# Designing a nanobody against a *Hirschia* DUF1499 domain-containing protein

Target, the DUF1499 domain-containing protein from *Hirschia*: MLNLKTMTLPKTPNTYLLAPEGYCQNAQPNGAAPVYAGKTPAQLKVEFVRAIENESRLSVLEDEEFCMELRQRTPLVGWPDYISVCFLEADEGGSTLAIYSRSKYGRKDFGVNRKRIERWLDLLGNKS

Starting nanobody, numbered sequentially along the chain: QVQLQESGGGLVQAGGSLRLSCAASGNTFNISEYGWYRQAPGKERELVAGINSDGDTPYADSVKGRFTISRDNAKNTVYLQMNSLKPEDTAVYYCAVARYPNGDGPGYYLYWGQGTQVTVSS

Here is the predicted structure of the unmutated complex.
């Protein structure tokens, strides 16, 4: 399980990170994570797993109470992308998450890591 | 909207060499990876070699050290240099690409060539 609080970002443009303000000690997120009112972190995780259940070429590598590590492979050659997510209490109530998507190989990702996170969060928001 | 044209196949004696080419035309913007696949009679299609936009090149174990994938970005062309050919390399070889369009859809499109026959005689 990658530690999103203490990790550093690589210099390559093949990553995307969202997190609550102040969560990442050694990385600057690309943006703030959404806040989900009326939901515990456990409820948010259940909804997240359900929101992404139909994504192709996706494997769960680690599944802890409030954090997950996932891998999605590219469609032709099968290059791995990794996704780390933790489900958190939000400061003002409800829940939020920290989520980090990155390619293992190469420098260019053609926006795939950003689009994956945006798509998954859109699916999560529409399920509620 | 991507057309792939393979060339360079044929008949060769064991121990010989062939160079396959695959020229991509049409909407070639955001091609993220090229691959060479092969399919022998009665077998499943298998990945032989891949190359991404940054030049990383995975190979099937059966061809490592004998085959080399490369590309020419100016010509939108990928090559497979096949050396020390064996009868077991006999197959139809297919070029394939993955393209990630900006802004729309499920994230990628796959395009396949028609295939080129490689026959290695003993």
């Amino acid at each position: 399980m990658l530690n999103l609080k203490t990790m550093t970002l690589p210099k390559t443009p093949n990553t995307y990170l969202l997190a609550p303000e102040g969560y990442c000690q050694n990385a600057q997120p690309n943006g703030a994570a959404p806040v989900y009112a009326g939901k515990t972190p456990a409820q948010l995780k259940v909804e997240f797993v359900r929101a992404i259940e139909n994504e192709s070429r996706l494997s769960v590598l680690e599944d802890e109470e409030f954090c997950m590590e996932l891998r999605q492979r590219t469609p032709l050659v099968g290059w791995p992308d990794y996704i780390s997510v933790c489900f958190l209490e939000a400061d003002e109530g409800g829940s939020t998450l920290a989520i980090y998507s990155r390619s293992k190989y190469g420098r260019k990702d053609f926006g795939v890591n950003r689009k994956r996170i945006e798509r998954w969060l859109d699916l999560l928001g529409n399920k509620s | 909207q991507v057309q792939l044209q393979e060339s360079g196949g044929g008949l060769v004696q064991a121990g010989g060499s062939l160079r396959l080419s695959c020229a991509a035309s049409g909407n070639t913007f955001n091609i993220s990876e090229y691959g060479w696949y092969r399919q022998a009679p009665g077998k499943e299609r298998e990945l032989v070699a891949g190359i991404n936009s940054d030049g990383d090149t995975p190979y099937a174990d059966s061809v490592k050290g004998r085959f080399t994938i490369s590309r020419d970005n100016a010509k939108n062309t990928v090559y497979l240099q096949m050396n020390s050919l064996k009868p077991e390399d006999t197959a139809v070889y297919y070029c394939a690409v993955a393209r990630y369009p900006n802004g729309d859809g499920p994230g990628y499109y796959l395009y396949w060539g028609q295939g080129t026959q490689v026959t290695v005689s003993s």

All structures and binding outcomes described here were computational predictions, and none was measured.

## CDR1, CDR2 and their neighbors around target Leu76 and Val77

The first mutant combined E33F in CDR1 with V97W in CDR3, and its predicted binding was far weaker than that of the starting design. Binder Glu33 had hydrogen-bonded to target Thr74 and Trp79 and to the backbone of Leu76 and Val77, while also packing against those last two residues. Binder Val97 had only grazed target Leu76. The mutant could not be placed reliably on the target. Phenylalanine cannot take over a carboxylate's hydrogen bonds, which was a likely cause, although the bulky tryptophan may also have interfered.

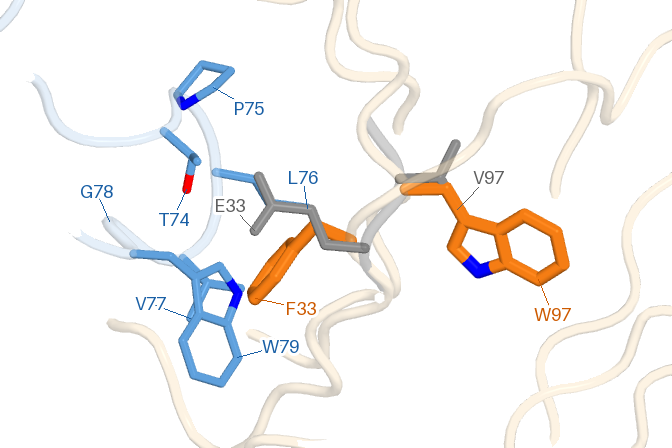
E33F and V97W laid onto the starting pose by target Thr74 to Trp79, with old side chains in gray, new ones in orange and target residues in blue. These views use one predicted model apiece and draw its polar contacts as dashes; the text goes by what most predictions agree on, which may be fewer bonds.

G50F and D56E, both in CDR2, were together predicted to destabilize the complex severely. Binder Gly50 had made glancing contact with target Val77, while binder Asp56 had rested against target Trp79 and hydrogen-bonded to the backbone of Gly106. No dependable binding mode remained. A glycine beside the partner may leave no room for a ring, and even lengthening aspartate to glutamate can move a carboxylate away from its hydrogen-bond donor.

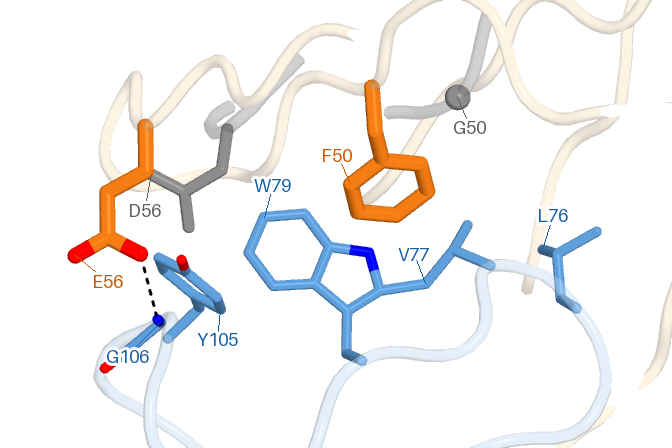
G50F and D56E near target Val77, Trp79 and Gly106.

The mutant carrying E33R in CDR1 and Y108L in CDR3 was expected to be a much weaker binder. Arginine replaced the hydrogen-bond acceptor at binder position 33 with a longer, positively charged donor. Leucine removed the ring and hydroxyl of binder Tyr108, which had lain against target Pro75 and Arg57 and hydrogen-bonded to the latter. The model found no convincing complex, and either change could have been responsible.

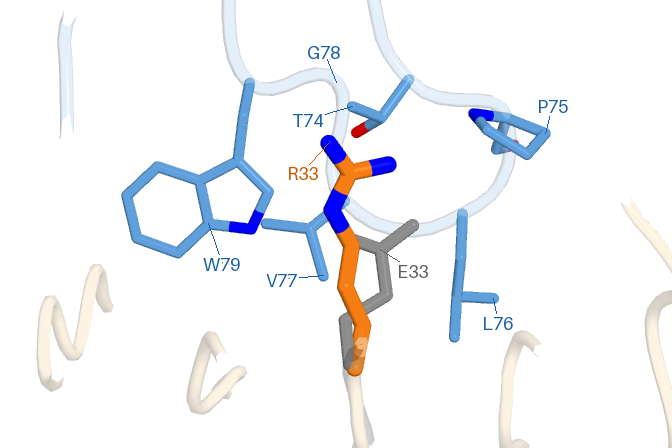
E33R superimposed on the starting pose beside target Thr74, Leu76, Val77 and Trp79.

Pairing G50H in CDR2 with L110T in CDR3 was predicted to be highly damaging. Histidine again put a ring where binder Gly50 had just reached target Val77. Binder Leu110 had made nonpolar contact with target Pro75, a role for which the shorter, more polar threonine seemed less suited. The mutant's position on the target was uncertain, so crowding and lost packing remained only possible explanations.

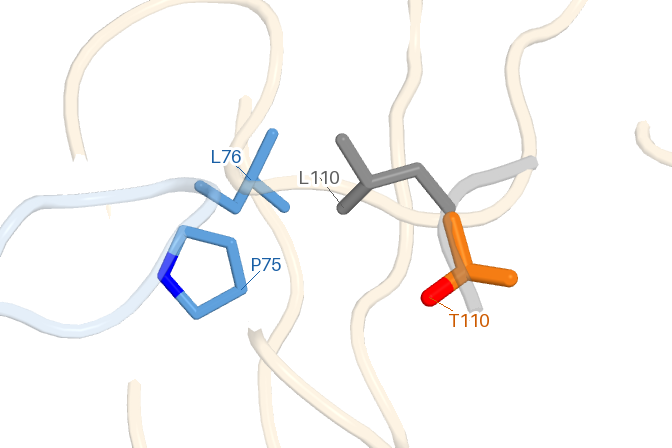
L110T placed on the starting pose next to target Pro75 and Leu76.

With G50R in CDR2 and N102L in CDR3, the nanobody was predicted to bind far worse, and it had no well-defined orientation on the target. Binder Asn102 had only brushed target Lys115, so little direct contact was at stake there. Suspicion fell more on Arg50, which would have brought a long, charged side chain up to nonpolar target Val77, though neither mutation was tested alone.

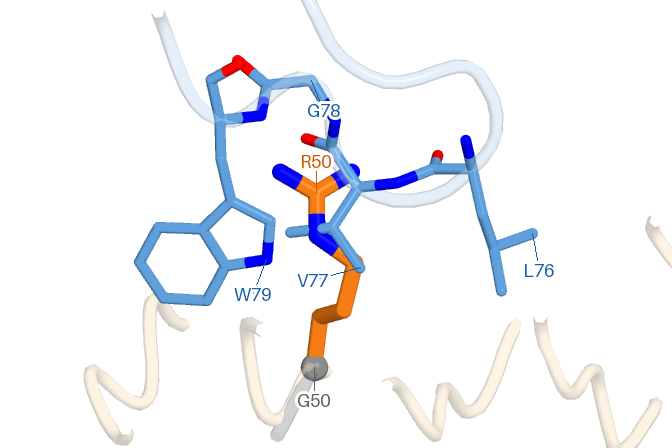
G50R overlaid on the starting pose near target Leu76, Val77 and Trp79.

## CDR1 at target Phe110 and Asp81, and CDR3 alongside

The next mutant carried N30R and S32R in CDR1, and its predicted binding was far stronger. Binder Asn30 and Ser32 had simply leaned on target Phe110. Both arginines kept that packing and added polar contacts: Arg30 hydrogen-bonded to the backbone of target Phe110, while Arg32 formed a salt bridge with target Asp81 and a hydrogen bond with Ser103. Arginine probably suited this site because its long side chain can lie along an aromatic ring and still reach polar groups beyond it.

There were costs. Arg30 sat near the like charge of target Lys115. Binder Glu33 and Asp54 lost their hydrogen bonds to target Trp79 and the Lys108 backbone, respectively, and binder Ala98 stopped packing against target Leu76. The gains apparently outweighed these losses, and both arginines were carried forward in the best design so far.

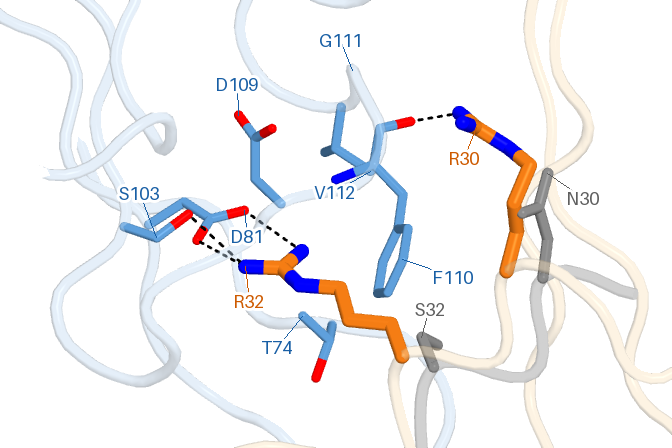
N30R and S32R with target Asp81, Ser103 and Phe110.

Adding G50D in CDR2 with P106L and L110V in CDR3 was predicted to destabilize the complex greatly, leaving no trustworthy structure of the pair. Aspartate would have put a charge beside target Val77, and valine shortened the binder side chain that had reached target Pro75. Binder Pro106 had no persistent contact with the target, but replacing a proline can alter a loop's shape. These effects could not be separated.

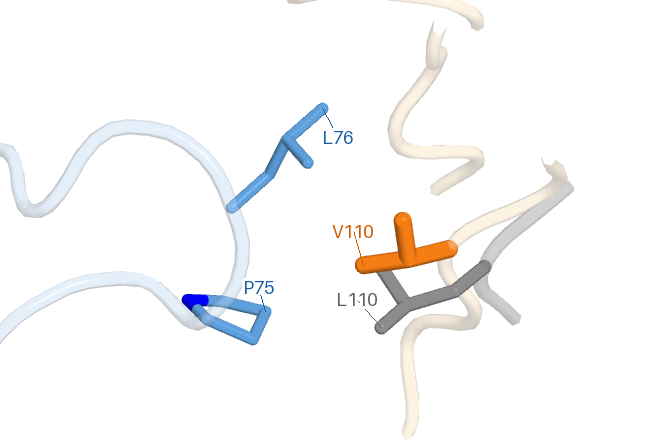
L110V laid onto the earlier design's pose beside target Pro75 and Leu76.

The CDR1 mutations R30G and R32K gave a nanobody expected to be a far weaker binder than the best design so far. Glycine removed the side chain that had packed against target Phe110. Lysine kept the charge at binder position 32, but lacked the broad guanidinium group that may have let arginine engage target Asp81 and Ser103 together. The mutant could not be docked with any certainty. Lost arginine contacts did not fully explain this, since the starting design had docked without them, and extra flexibility from the glycine may have contributed.

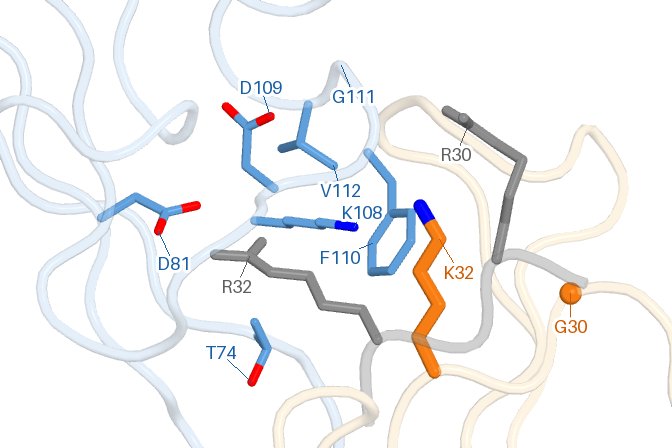
R30G and R32K near target Asp81 and Phe110.

Y34W at the end of CDR1, together with Y100M and P101S in CDR3, was predicted to be advantageous. In the best design so far, binder Tyr100 had packed against target Pro75 and Val112. Met100 lay against Phe110 and Val112 instead, perhaps because a flexible nonpolar chain fitted that surface more easily. Binder Ser101 kept the hydrogen bond to target Lys115 that proline had made through its backbone. Binder Trp34 only skimmed target Val77, much as tyrosine had skimmed Leu76 and Val77.

Elsewhere, binder Ala98 regained its packing against target Leu76, and binder Arg32 settled against Thr74 while coming near the like charge of Arg116. Binder Tyr108 lost its contacts with target Arg57, which suggested that they were dispensable. No single mutation could be credited, and all three were kept in the new best design so far.

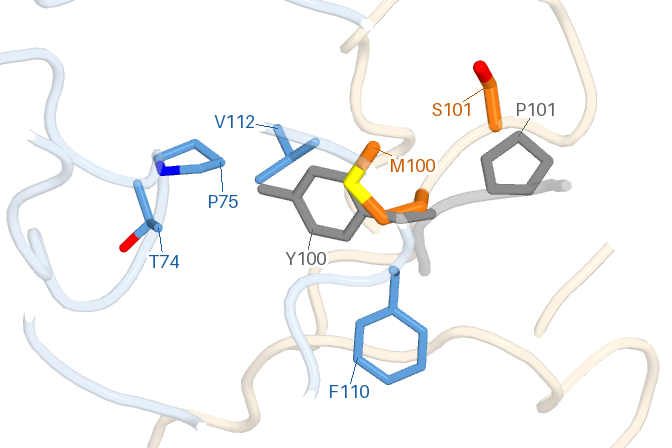
Y100M and P101S with target Pro75, Phe110 and Val112.

## The CDR1 and CDR2 face over target Trp79 and Phe110

When E33F in CDR1 was combined with S53Y in CDR2, predicted binding was much weaker, and no credible complex emerged. Binder Glu33 had still been hydrogen-bonding to target Thr74 and the backbone of Leu76 and Val77, and it also packed against Trp79. Binder Ser53 had only light contact with target Lys108. The outcome matched that of the earlier E33F mutant, pointing to the glutamate's importance, although the added tyrosine could have clashed too.

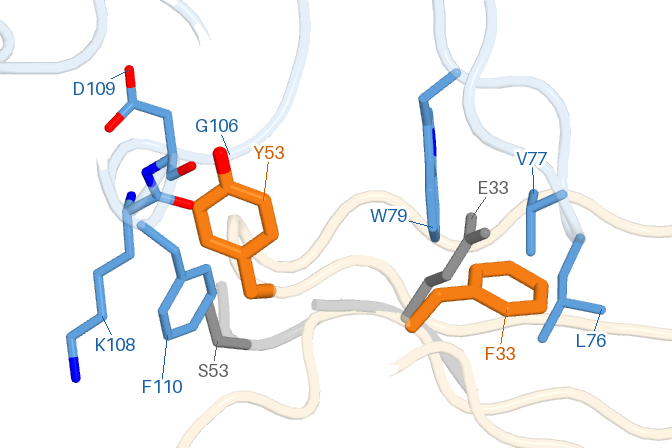
E33F and S53Y overlaid on the earlier design's pose near target Leu76, Val77, Trp79, Lys108 and Phe110.

The mutant with I31K and W34F in CDR1 and I51L in CDR2 was predicted to bind far worse. It still docked, and its contacts changed little. Binder positions 31 and 34 stayed in marginal contact with target Phe110 and Val77, respectively. Leu51 lost the faint contact that isoleucine had made with target Trp79, while binder Ser53 gained packing against Phe110. The contacts did not explain so large a drop; these residues may instead have supported the shape of the binder's loops.

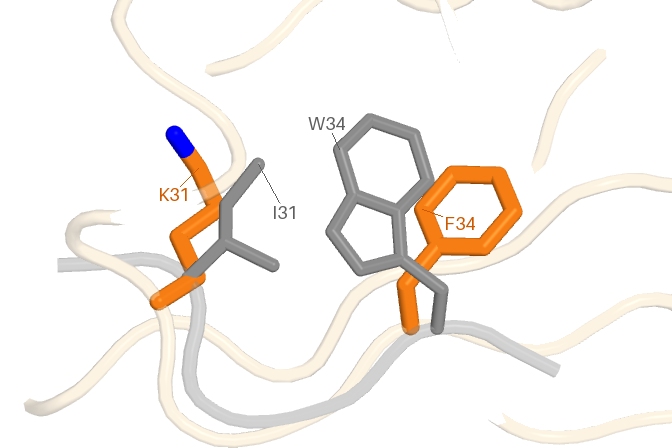
I31K and W34F, with no target residue near enough to be drawn.

R32N and E33M in CDR1, with S53F in CDR2, were predicted to be severely damaging. Asparagine was neutral and probably too short to replace binder Arg32 at target Asp81 and Ser103. Methionine might have packed like binder Glu33, but could not reproduce its hydrogen bonding, and phenylalanine added bulk near target Lys108. With several plausible causes acting together, the model did not settle on a binding mode.

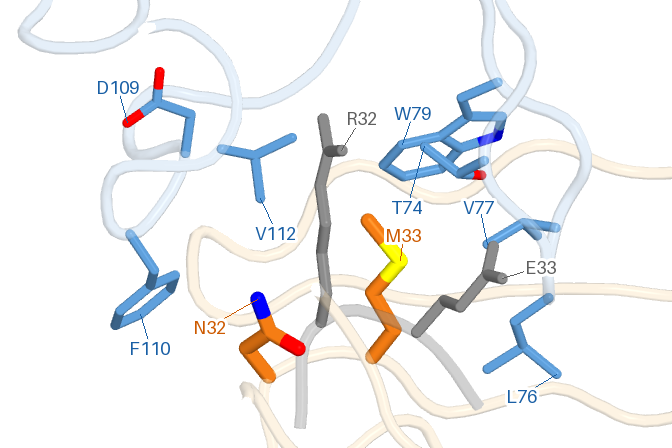
R32N and E33M beside target Thr74, Leu76, Val77, Trp79 and Phe110.

A mutant carrying R32Y in CDR1 and A96W at the base of CDR3 was expected to be a much weaker binder, and its placement was unreliable. Tyrosine might have lain against target Phe110, but could not form the salt bridge with Asp81. Binder Ala96 had already been in contact with target Leu76, so a tryptophan there probably had too little room.

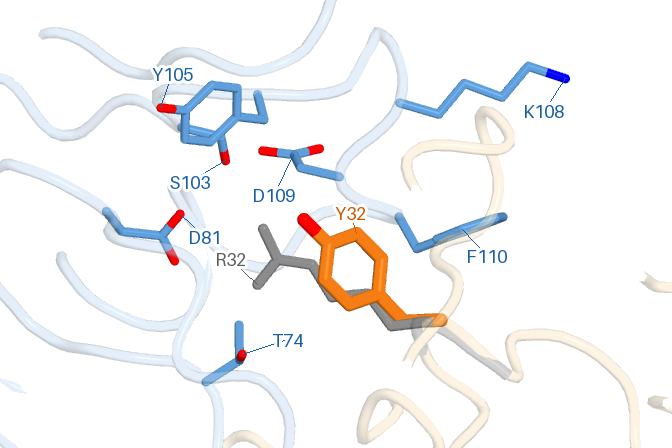
R32Y among target Thr74, Asp81, Ser103 and Phe110.

## CDR2 at target Trp79 and CDR3 at target Arg119

P58A in CDR2 and G107D in CDR3 were together predicted to stabilize the complex. Binder Pro58 had packed against target Val77 and Trp79, and alanine kept only the Trp79 contact. Binder Gly107 had made no lasting contact, whereas Asp107 formed a salt bridge with Arg119 on the target's helix. Binder Ser53 also gained packing against target Phe110, and binder Asp56 regained its hydrogen bond to the Gly106 backbone.

An acidic side chain was a natural match for a helix bearing Lys115, Arg116 and Arg119. However, removing the proline may also have let CDR2 adjust, so the gain could not be assigned to the salt bridge alone. This mutant became the best design so far.

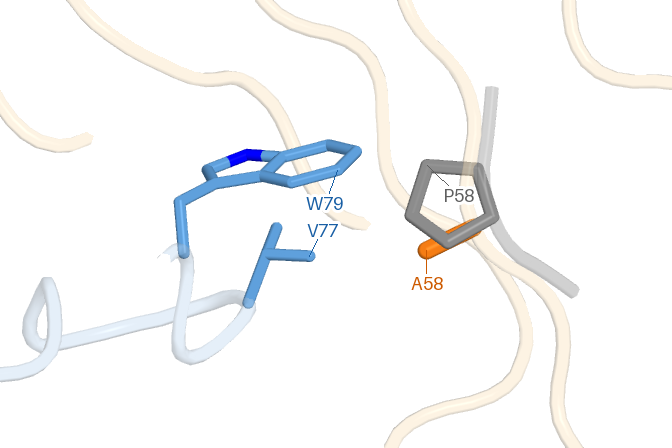
P58A beside target Val77 and Trp79.

With G50L in CDR2 and D107M in CDR3, predicted binding was far weaker, and no reliable complex was obtained. Methionine could not keep the salt bridge to target Arg119, and leucine added bulk where binder Gly50 had skirted target Val77 and Trp79. Earlier designs had docked without that salt bridge, whereas every mutant replacing Gly50 had lost its defined position. Crowding at position 50 was therefore the likelier cause.

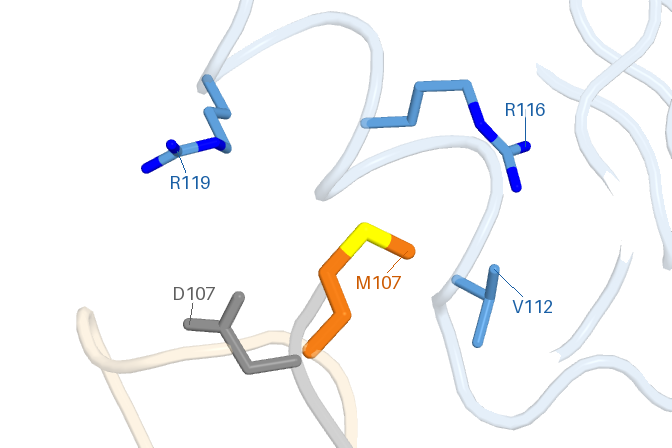
D107M near target Val112, Arg116 and Arg119.

## What the predictions favored at this interface

The best design overall carried N30R, S32R, Y34W, P58A, Y100M, P101S and G107D. It was predicted to bind far better than the starting nanobody, and its interface was modelled with confidence.

Final sequence: QVQLQESGGGLVQAGGSLRLSCAASGNTFRIREWGWYRQAPGKERELVAGINSDGDTAYADSVKGRFTISRDNAKNTVYLQMNSLKPEDTAVYYCAVARMSNGDGPDYYLYWGQGTQVTVSS

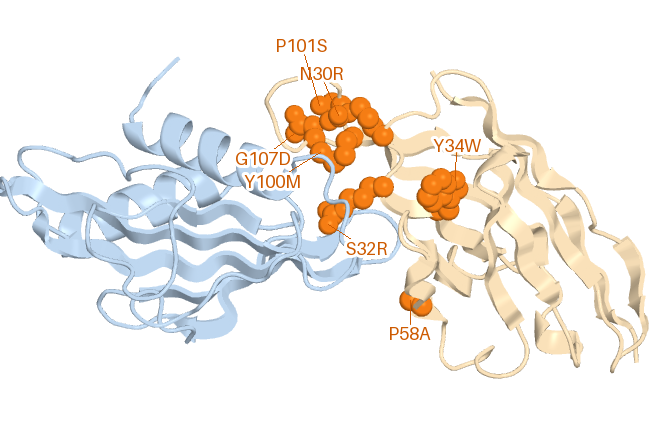
The final complex, with the target in pale blue, the binder in pale orange and the side chains that differ from the start as orange spheres.

The predictions favored a largely nonpolar surface around the target loop of Pro75, Leu76 and Val77, supplied by binder Tyr37, Leu47, Ala96, Ala98, Tyr108, Leu110 and Trp112. Within that surface they favored the hydrogen-bonding Glu33, directed at target Thr74 and the loop's backbone. In CDR2, binder Asn52, Asp56 and Ala58 covered target Trp79, while Asp54 and Asp56 hydrogen-bonded to the target backbone from Gly106 to Lys108.

Around target Phe110, the favored side chains were long and flexible: binder Arg30, Met100 and Arg32, with Arg32 also reaching Asp81 and Ser103. At the target's basic helix, the predictions favored an acidic binder residue at position 107 facing Arg119, along with CDR3 backbone hydrogen bonds to Lys115.

They disfavored mutants that put a side chain at binder position 50, replaced Glu33 or Arg32, shortened Leu110, or introduced large aromatic residues at positions 53, 96 or 97. Positions 31, 34 and 51 also called for care despite their scant contact with the target. Because every mutant combined mutations, these preferences were inferences, best supported where the pattern recurred, as at Gly50, Glu33 and Arg32.